Engineer: An arginine on one of the target's loops faces both acidic and aromatic side chains of our nanobody. The target is an Immunity protein 35 domain-containing protein from Amycolatopsis sp. CA-230715, possibly just one domain of it.

Target sequence: MLIEKCSRYYRDTLTDFTEGTRMTTEELDDLARAAVDNKPRMFSIYGTLRRYPEEPVIGWGMEFPDGDGTIFRFLGSSGIHTSESPERVFKLQQVIADVDFTWL

Starting nanobody, numbered sequentially: EVQLQESGGGLVQAGGSLRLSCAASGSLINVYYQGWYRQAPGKQREVVAVIDPDGYGYYVDSVKGRFTISRDNAKNTVYLQMNSLKPEDTAVYYCNVEFNDDDGTEEWGKGTLVTVSS

The predicted pose of the binder on its target:
């Protein structure tokens, strides 16, 4: 999934990558620049559980560029959550917990 | 691998009631939340109600007191009892299972239309 979306992004952004030739040092430098320029935007969701209001919860996530998805994980959780957007993650967590959202 | 099938949607007058069912085929292992979402035409899909592994239900404010989520583990089925329906509740209702796994797996049903006429 992420590799497929990353490949589509490069076809739209980096012409030399989409031509199918072996990557040069210059093309690898362009890829490194793209990694910096298109890095995911990080956020946090934190607060207390509605069922147990004395229990703190905190988690972090990333929004990938161009609607390529969102991942989110609570501190101490073994699993991750995937979603279309940070807004969807936040709206779900607001139903379960008394939480705030912040971009990092 | 898990497939979800909603049923129970339809046309109802304002003030009426409907009960939605979401039957799951396959194993429900490491389920984090099961829930109901809805999407009105041209709008984003929004959460309506979720149920946790202990059977505790959570609701958005707009449906609290009117809707009840419940689960029958023996039948692998989640229900949404919708009372005192309003035209604003008109939407396609989707059930969802969120797994607590390393891949962040979600499964969605195909949706069932609920139309509340004034």
């Amino acid at each position: 999934m992420l590799i497929e979306k990353c490949s589509r992004y490069y076809r739209d952004t980096l012409t030399d990558f989409t031509e199918g030739t072996r990557m040069t040092t210059e093309e690898l430098d362009d890829l490194a620049r793209a990694a910096v320029d298109n890095k995911p935007r990080m956020f946090s969701i934190y607060g207390t559980l509605r069922r147990y209001p004395e229990e703190p919860v905190i988690g972090w996530g990333m929004e990938f560029p161009d609607g390529d998805g969102t991942i989110f994980r609570f501190l101490g959780s073994s699993g991750i959550h995937t979603s279309e957007s940070p807004e969807r993650v936040f709206k779900l967590q607001q139903v379960i917990a008394d939480v705030d959202f912040t971009w990092l | 691998e898990v497939q979800l099938q909603e049923s129970g949607g339809g046309l109802v007058q304002a003030g009426g009631s409907l009960r939605l069912s979401c039957a799951a085929s396959g194993s429900l292992i490491n389920v984090y939340y099961q829930g109901w979402y809805r999407q009105a035409p041209g709008k984003q899909r929004e959460v309506v109600a979720v149920i946790d592994p202990d059977g505790y239900g959570y609701y958005v404010d707009s449906v609290k007191g009117r809707f009840t989520i419940s689960r029958d583990n023996a039948k692998n089925t989640v229900y949404l009892q919708m009372n005192s329906l309003k035209p604003e509740d008109t939407a396609v209702y989707y059930c969802n299972v969120e797994f607590n796994d390393d891949d962040g797996t979600e499964e969605w049903g195909k949706g069932t239309l609920v139309t509340v006429s004034s």

How do they meet?

Analyst: That arginine, R51, forms salt bridges with the binder's D52 and D54 and lies against its Y56, all in CDR2. The target's helical L92, V95 and I96 meet the binder's Y33, V47, V50 and Y58. CDR3 hydrogen-bonds along target G79 to T82, and its E106 pairs with target R88. All structures and outcomes here are computed, and none has been confirmed by experiment.

Engineer: The binder's D103, in CDR3, only grazes target I80 and T82. What does D103F do?

Analyst: It is predicted to boost binding, so this mutant becomes the parent sequence. F103 still only grazes those residues, and binder V47 leaves target L92. A nonpolar ring may suit I80 better than a charge, but the contacts don't explain the gain.

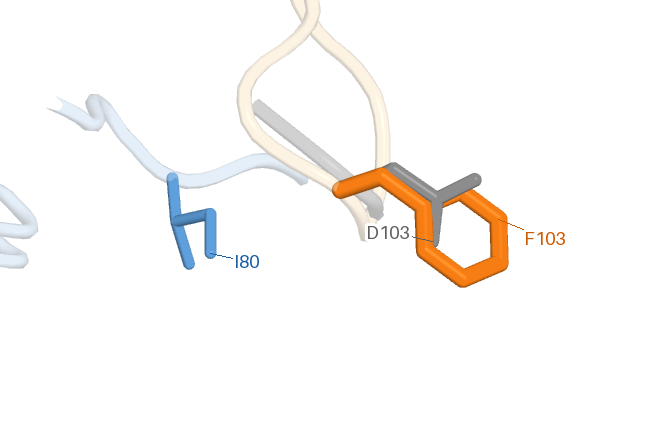
D103F beside target I80, with the old side chain gray, the new one orange and target residues blue. The close-ups each come from a single predicted structure, whose polar contacts are dashed; the text counts only contacts that most of the models share.

Engineer: Next door, G104 hydrogen-bonds through its backbone to target T82. What about G104L?

Analyst: The modelled interaction gets weaker, and we keep glycine. No reliable pose emerges, so the cause is uncertain; the loop may not accommodate leucine in this sequence context.

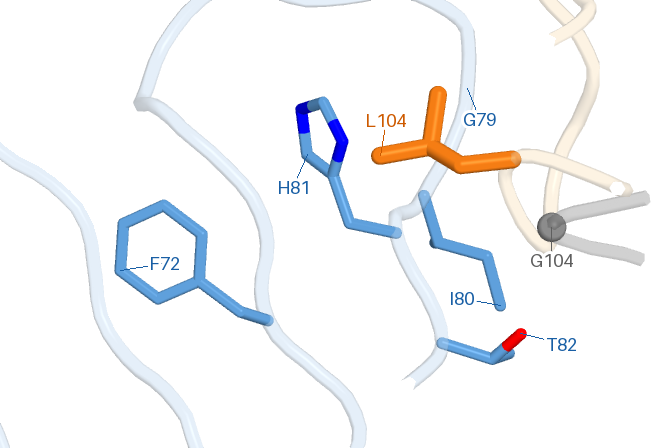
G104L laid onto the earlier pose, with target F72 and G79 to T82.

Engineer: D52 forms a salt bridge with target R51. And D52E?

Analyst: That is expected to enhance affinity, and it joins the parent sequence. The bridge remains, and glutamate's extra methylene may let it reach the arginine more comfortably.

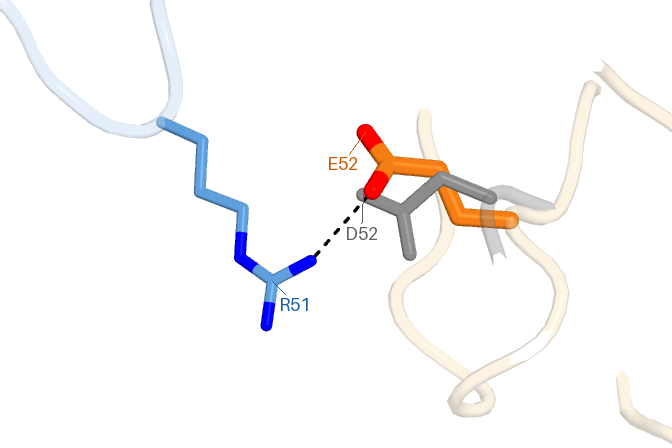
D52E with target R51.

Engineer: Take Y56A+F99K+D101E. Y56 rests on target R51, F99 brushes target I80, and D101 bonds to I80 backbone to backbone.

Analyst: Predicted binding falls sharply, with no trustworthy pose, so the mutant is dropped. Removing the ring beside R51 could contribute, but the replacements can't be separated.

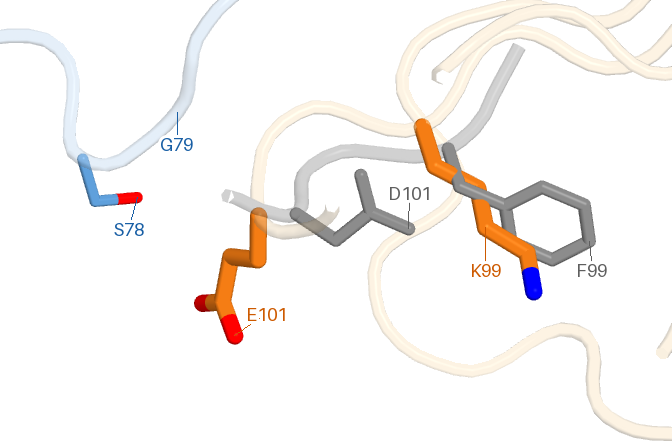
D101E and F99K with target S78 and G79.

Engineer: How about Y33P+V50D+G104F? Y33 in CDR1 and V50 in CDR2 both contact target I96, and G104 bonds to target T82.

Analyst: The modelled interaction gets much weaker, again without a dependable pose, and none is kept. Aspartate against a hydrophobic helix face is one suspect, and proline's backbone restriction is another.

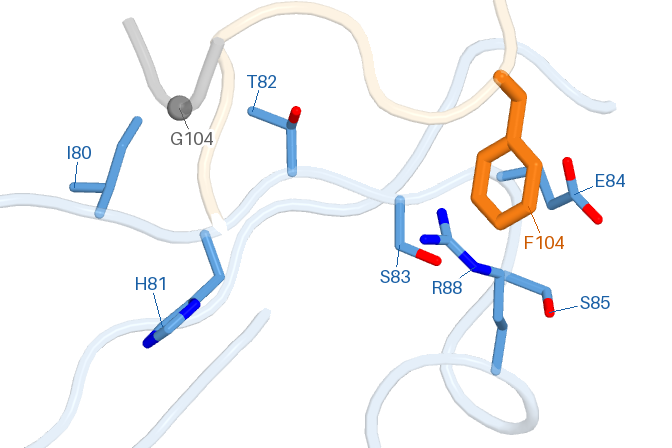
G104F laid onto the earlier pose, with target I80 to S85 and R88.

Engineer: In CDR3, N96 skims target R88, E98 touches and hydrogen-bonds to target H81, and D102 skims target S78 and I80. What comes of N96W+E98Q+D102E?

Analyst: Together they are predicted to boost binding, and all enter the parent sequence. W96 settles on target L92, and framework Y37 gains a hydrogen bond to R88, while Q98 and E102 make only light contact. Covering leucine with an indole is a plausible benefit, though it isn't tested alone.

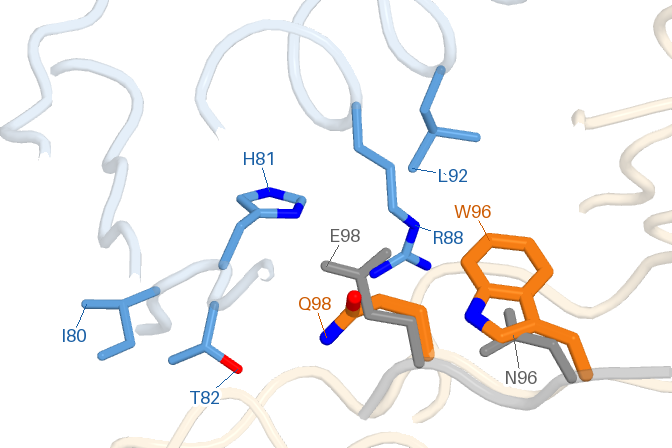
E98Q and N96W with target I80, H81, T82, R88 and L92.

Engineer: Y59, in CDR2, hardly reaches target V95. Does Y59W matter?

Analyst: Expected affinity is about the same, so tyrosine stays. Binder V47 picks up V95, but the larger ring remains marginal, which suggests an edge position.

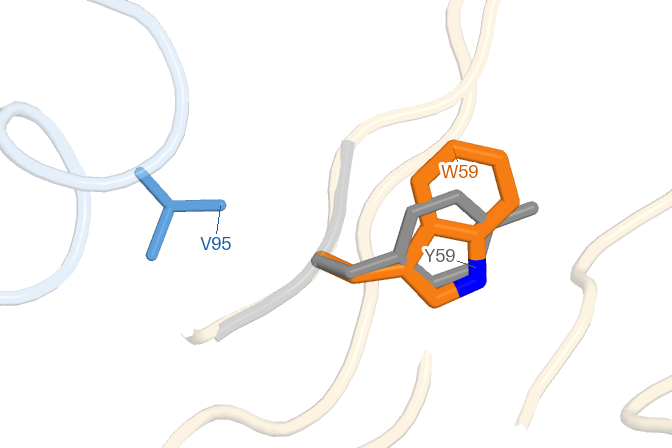
Y59W with target V95.

Engineer: What about D101Y, where the backbone pairs with target I80?

Analyst: It is predicted to diminish binding and isn't kept. Y101 only brushes G79 and I80, and its backbone bond disappears, as do those from binder N100 to target G79 and binder G104 to target T82. Aspartate may help shape this version of the loop.

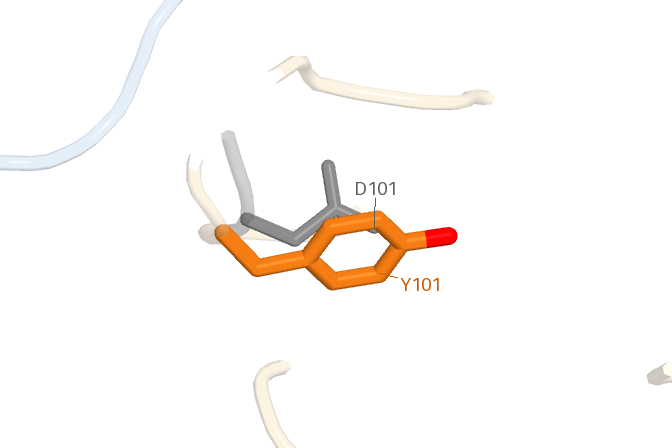
D101Y, with no target residue close enough to be drawn.

Engineer: Consider Y32M+V50I+G104L. Y32 in CDR1 now bonds to target S77 and leans on H81, V50 meets target I96, and G104 bonds to target T82.

Analyst: The modelled interaction hardly changes, so the parent sequence stands. M32 makes no steady contact, I50 spans V95 and I96, and L104 lies on target G79, I80 and H81. The backbone bond to I80 moves from binder D101 to E102, and binder Y37 and N100 lose their hydrogen bonds. Gains and losses may cancel, but leucine can fit at 104 here.

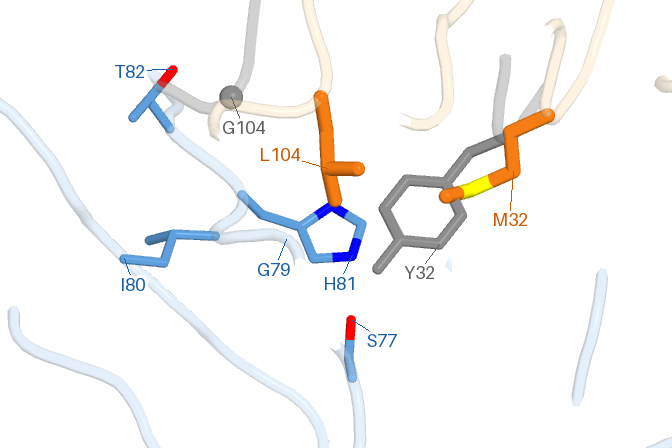
G104L and Y32M with target S77 and G79 to T82.

Engineer: Y58 in CDR2 now covers target R51, V95 and I96. What happens with Y58E?

Analyst: Affinity is expected to drop, so tyrosine stays. E58 still meets V95 and I96 but no longer R51, and binder V50 loses I96, although Y33 and V47 gain contacts. A carboxylate probably covers this nonpolar patch poorly, even with arginines nearby.

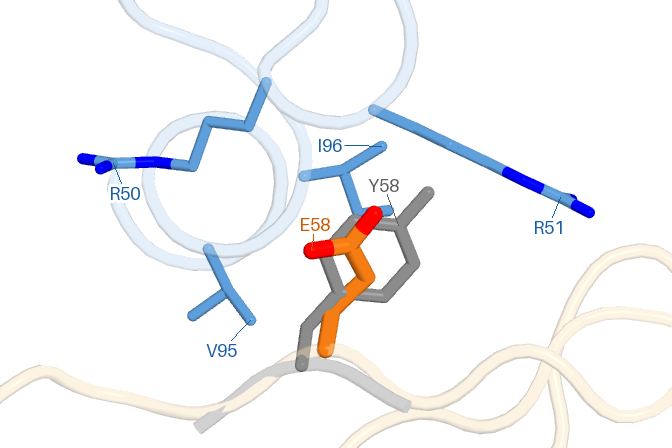
Y58E with target R50, R51, V95 and I96.

Engineer: And Y33W+Y56L+N100R? The old residues touch target I96, R51 and the G79 backbone, respectively.

Analyst: This mutant is predicted to diminish binding and is set aside. W33 extends to target H81 and L92, and L56 still meets R51, but R100 loses the hydrogen bond and binder Y58 leaves R51. Losing that bond, or aromatic cover on the arginine, may outweigh the added packing.

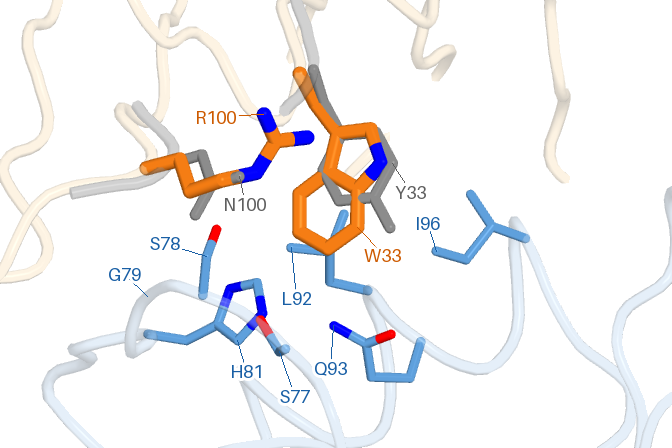
Y33W and N100R with target residues including G79, H81, L92 and I96.

Engineer: E52 bridges to target R51, while E102 and F103 lightly touch target I80, and F103 also T82. What of E52D+E102P+F103T?

Analyst: The modelled interaction gets weaker, and none is adopted. D52 keeps the bridge, P102 and T103 make only faint contact, and binder E106 ends up near the like-charged target E84. The result fits the earlier gains from glutamate at 52 and phenylalanine at 103, without isolating either.

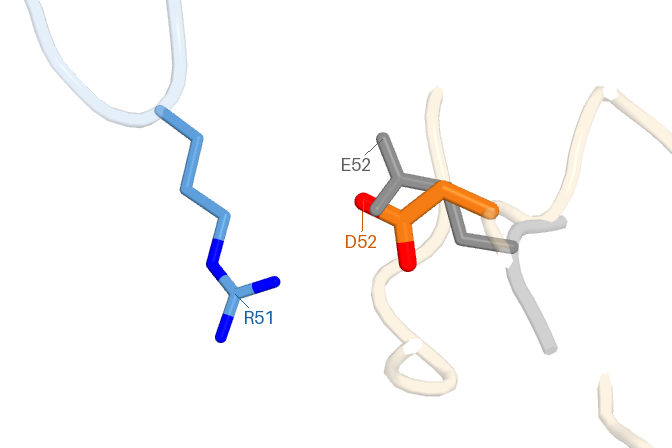
E52D with target R51.

Engineer: Then Y33H+Y58E+D101S? Y33 contacts target I96, Y58 spans target R51, V95 and I96, and D101 pairs with the target's I80 backbone.

Analyst: It is expected to reduce affinity greatly, so we discard it. H33 and E58 retain I96, but binder V50 loses it, the backbone bonds from binder 101 and 104 vanish, and binder K64 approaches the like-charged target R50. Y58E is unfavorable alone, and the others probably add to the cost.

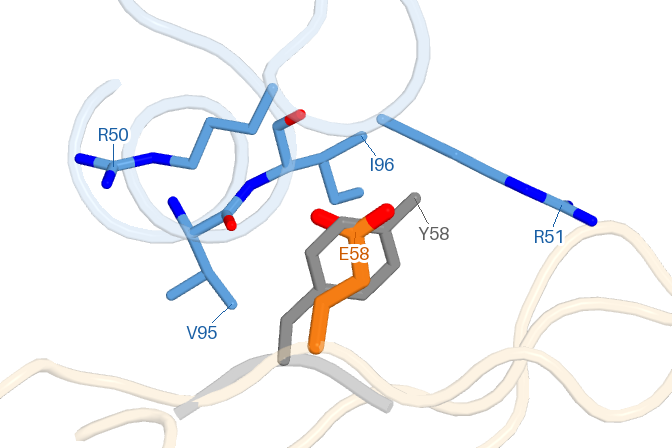
Y58E with target R50, R51, V95 and I96.

Engineer: D54 bridges to target R51, E102 grazes target I80, and G104 bonds to target T82. How does D54N+E102D+G104P fare?

Analyst: Predicted binding is far weaker, leaving the parent sequence unchanged. Neutral N54 loses the salt bridge, D102 and P104 make no steady contact, and binder D101 lets go of I80, though binder T105 now bonds to T82. The missing charge and proline's lack of a backbone NH could both matter.

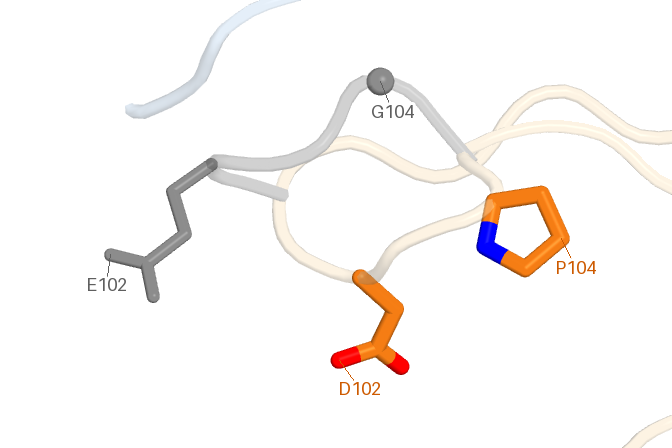
G104P and E102D, with the old binder laid onto the new pose and no target residue close enough to be drawn.

Engineer: What about Y56W+Y59H+G104L? Y56 lies on target R51, Y59 hardly reaches target V95, and G104 has its bond to target T82.

Analyst: The modelled interaction gets stronger, and this becomes the parent sequence. W56 lies on R51, H59 stays marginal, and L104 covers target G79, I80 and H81. Binder Q98 bonds to H81, E102 to the I80 backbone, and V47 meets V95, while binder Y32 loses its contacts and N100 its hydrogen bond. A broader ring may suit arginine's flat, charged end, but no replacement earns sole credit, and leucine's effect seems to depend on context.

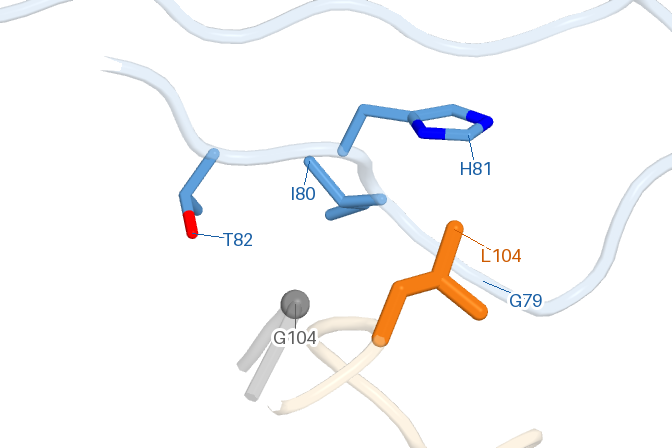
G104L with target G79, I80, H81 and T82.

Engineer: V50 sits against target I96. What does V50W do?

Analyst: It is predicted to diminish binding severely, so valine stays. W50 keeps I96 and bonds to the target's V95 backbone, but binder V47 and W96 lose L92, and Q98 loses its bond to H81. The bulky ring probably props the surfaces apart.

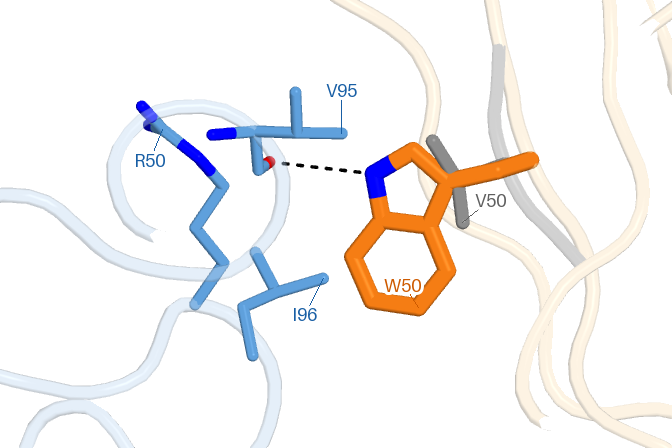
V50W with target R50, V95 and I96, the old binder laid onto the new pose.

Engineer: Y58 covers target V95 and I96, H59 grazes V95, and Q98 bonds to target H81. And Y58D+H59Y+Q98L?

Analyst: Expected affinity plunges, and the mutant is dropped. The pose shifts: D58 merely brushes target R50, Y59 has no steady contact, and L98 meets target L92 instead. An acid at 58 again seems a poor match, though the lost H81 bond may contribute.

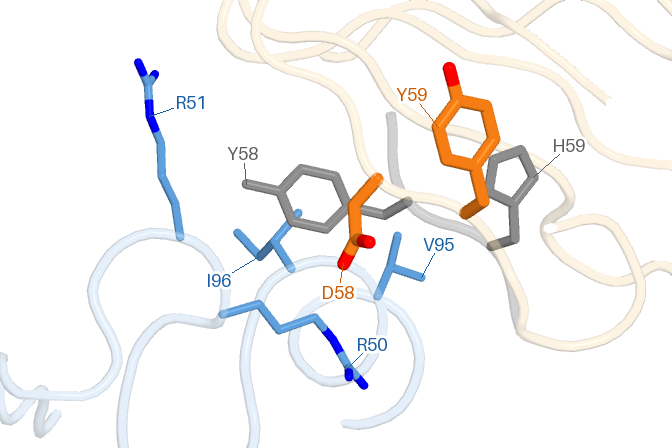
Y58D and H59Y with target R50, R51, V95 and I96.

Engineer: F103 now rests properly on target I80 and T82. What about F103W?

Analyst: Predicted binding is essentially unchanged, and phenylalanine stays. Tryptophan covers the same residues, so extra ring area apparently adds little.

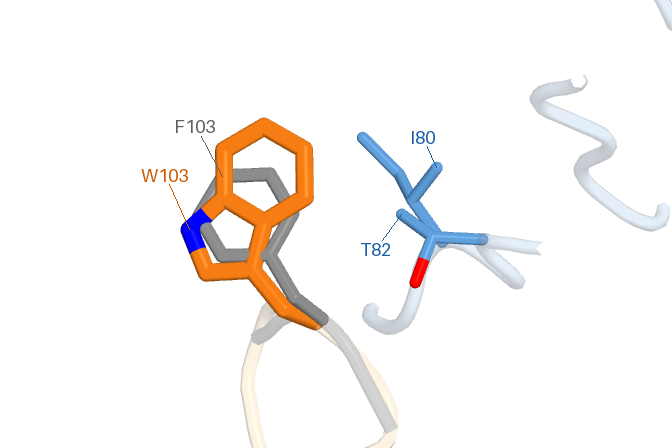
F103W with target I80 and T82.

Engineer: E106, in CDR3, forms a salt bridge with target R88. And E106W?

Analyst: That is expected to reduce affinity, so glutamate is retained. W106 reaches target L92, and binder Y32, R45 and V50 gain contacts, but the salt bridge and Q98's bond to H81 are lost. The new contacts apparently don't repay those polar ones.

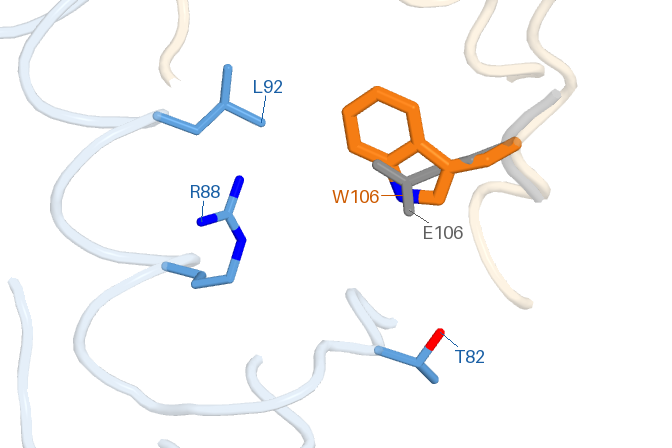
E106W with target T82, R88 and L92.

Engineer: Which design comes out best overall?

Analyst: The one carrying D52E+Y56W+Y59H+N96W+E98Q+D102E+F103 in place of D103, along with G104L. It has a confidently modelled interface and is predicted to bind far better than the start.

Final sequence: EVQLQESGGGLVQAGGSLRLSCAASGSLINVYYQGWYRQAPGKQREVVAVIEPDGWGYHVDSVKGRFTISRDNAKNTVYLQMNSLKPEDTAVYYCWVQFNDEFLTEEWGKGTLVTVSS

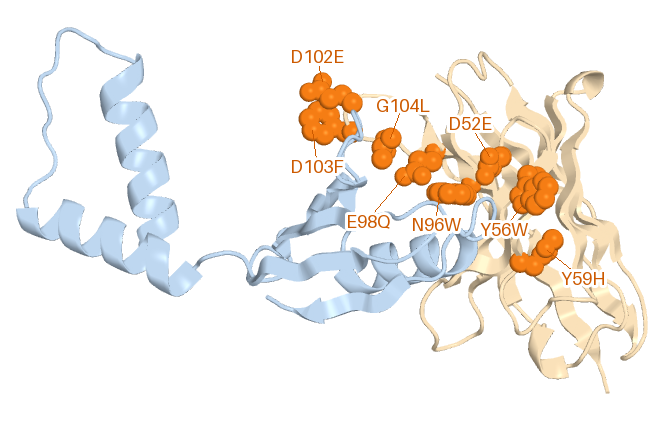
The final complex, target pale blue and binder pale orange, with side chains that differ from the start as orange spheres.

Engineer: So what does this target want from a binder?

Analyst: The predictions favor acids facing its arginines: binder E52 and D54 at R51, with an aromatic at 56 alongside, and E106 at R88. Target L92, V95 and I96 suit nonpolar cover from binder Y33, V47, Y58 and W96, with a compact hydrophobic residue at 50. Along target G79 to T82, they favor an aromatic at binder 103, a backbone bond to I80 and a polar partner for H81, such as Q98. Leucine at 104 appears in the best design but is unfavorable when tried alone.

They argue against an acid at binder 58, great bulk at 50, tyrosine at 101, and trading the R88 salt bridge for packing. Mutants that introduce proline or remove D54's charge also fare poorly, though those replacements never appear alone.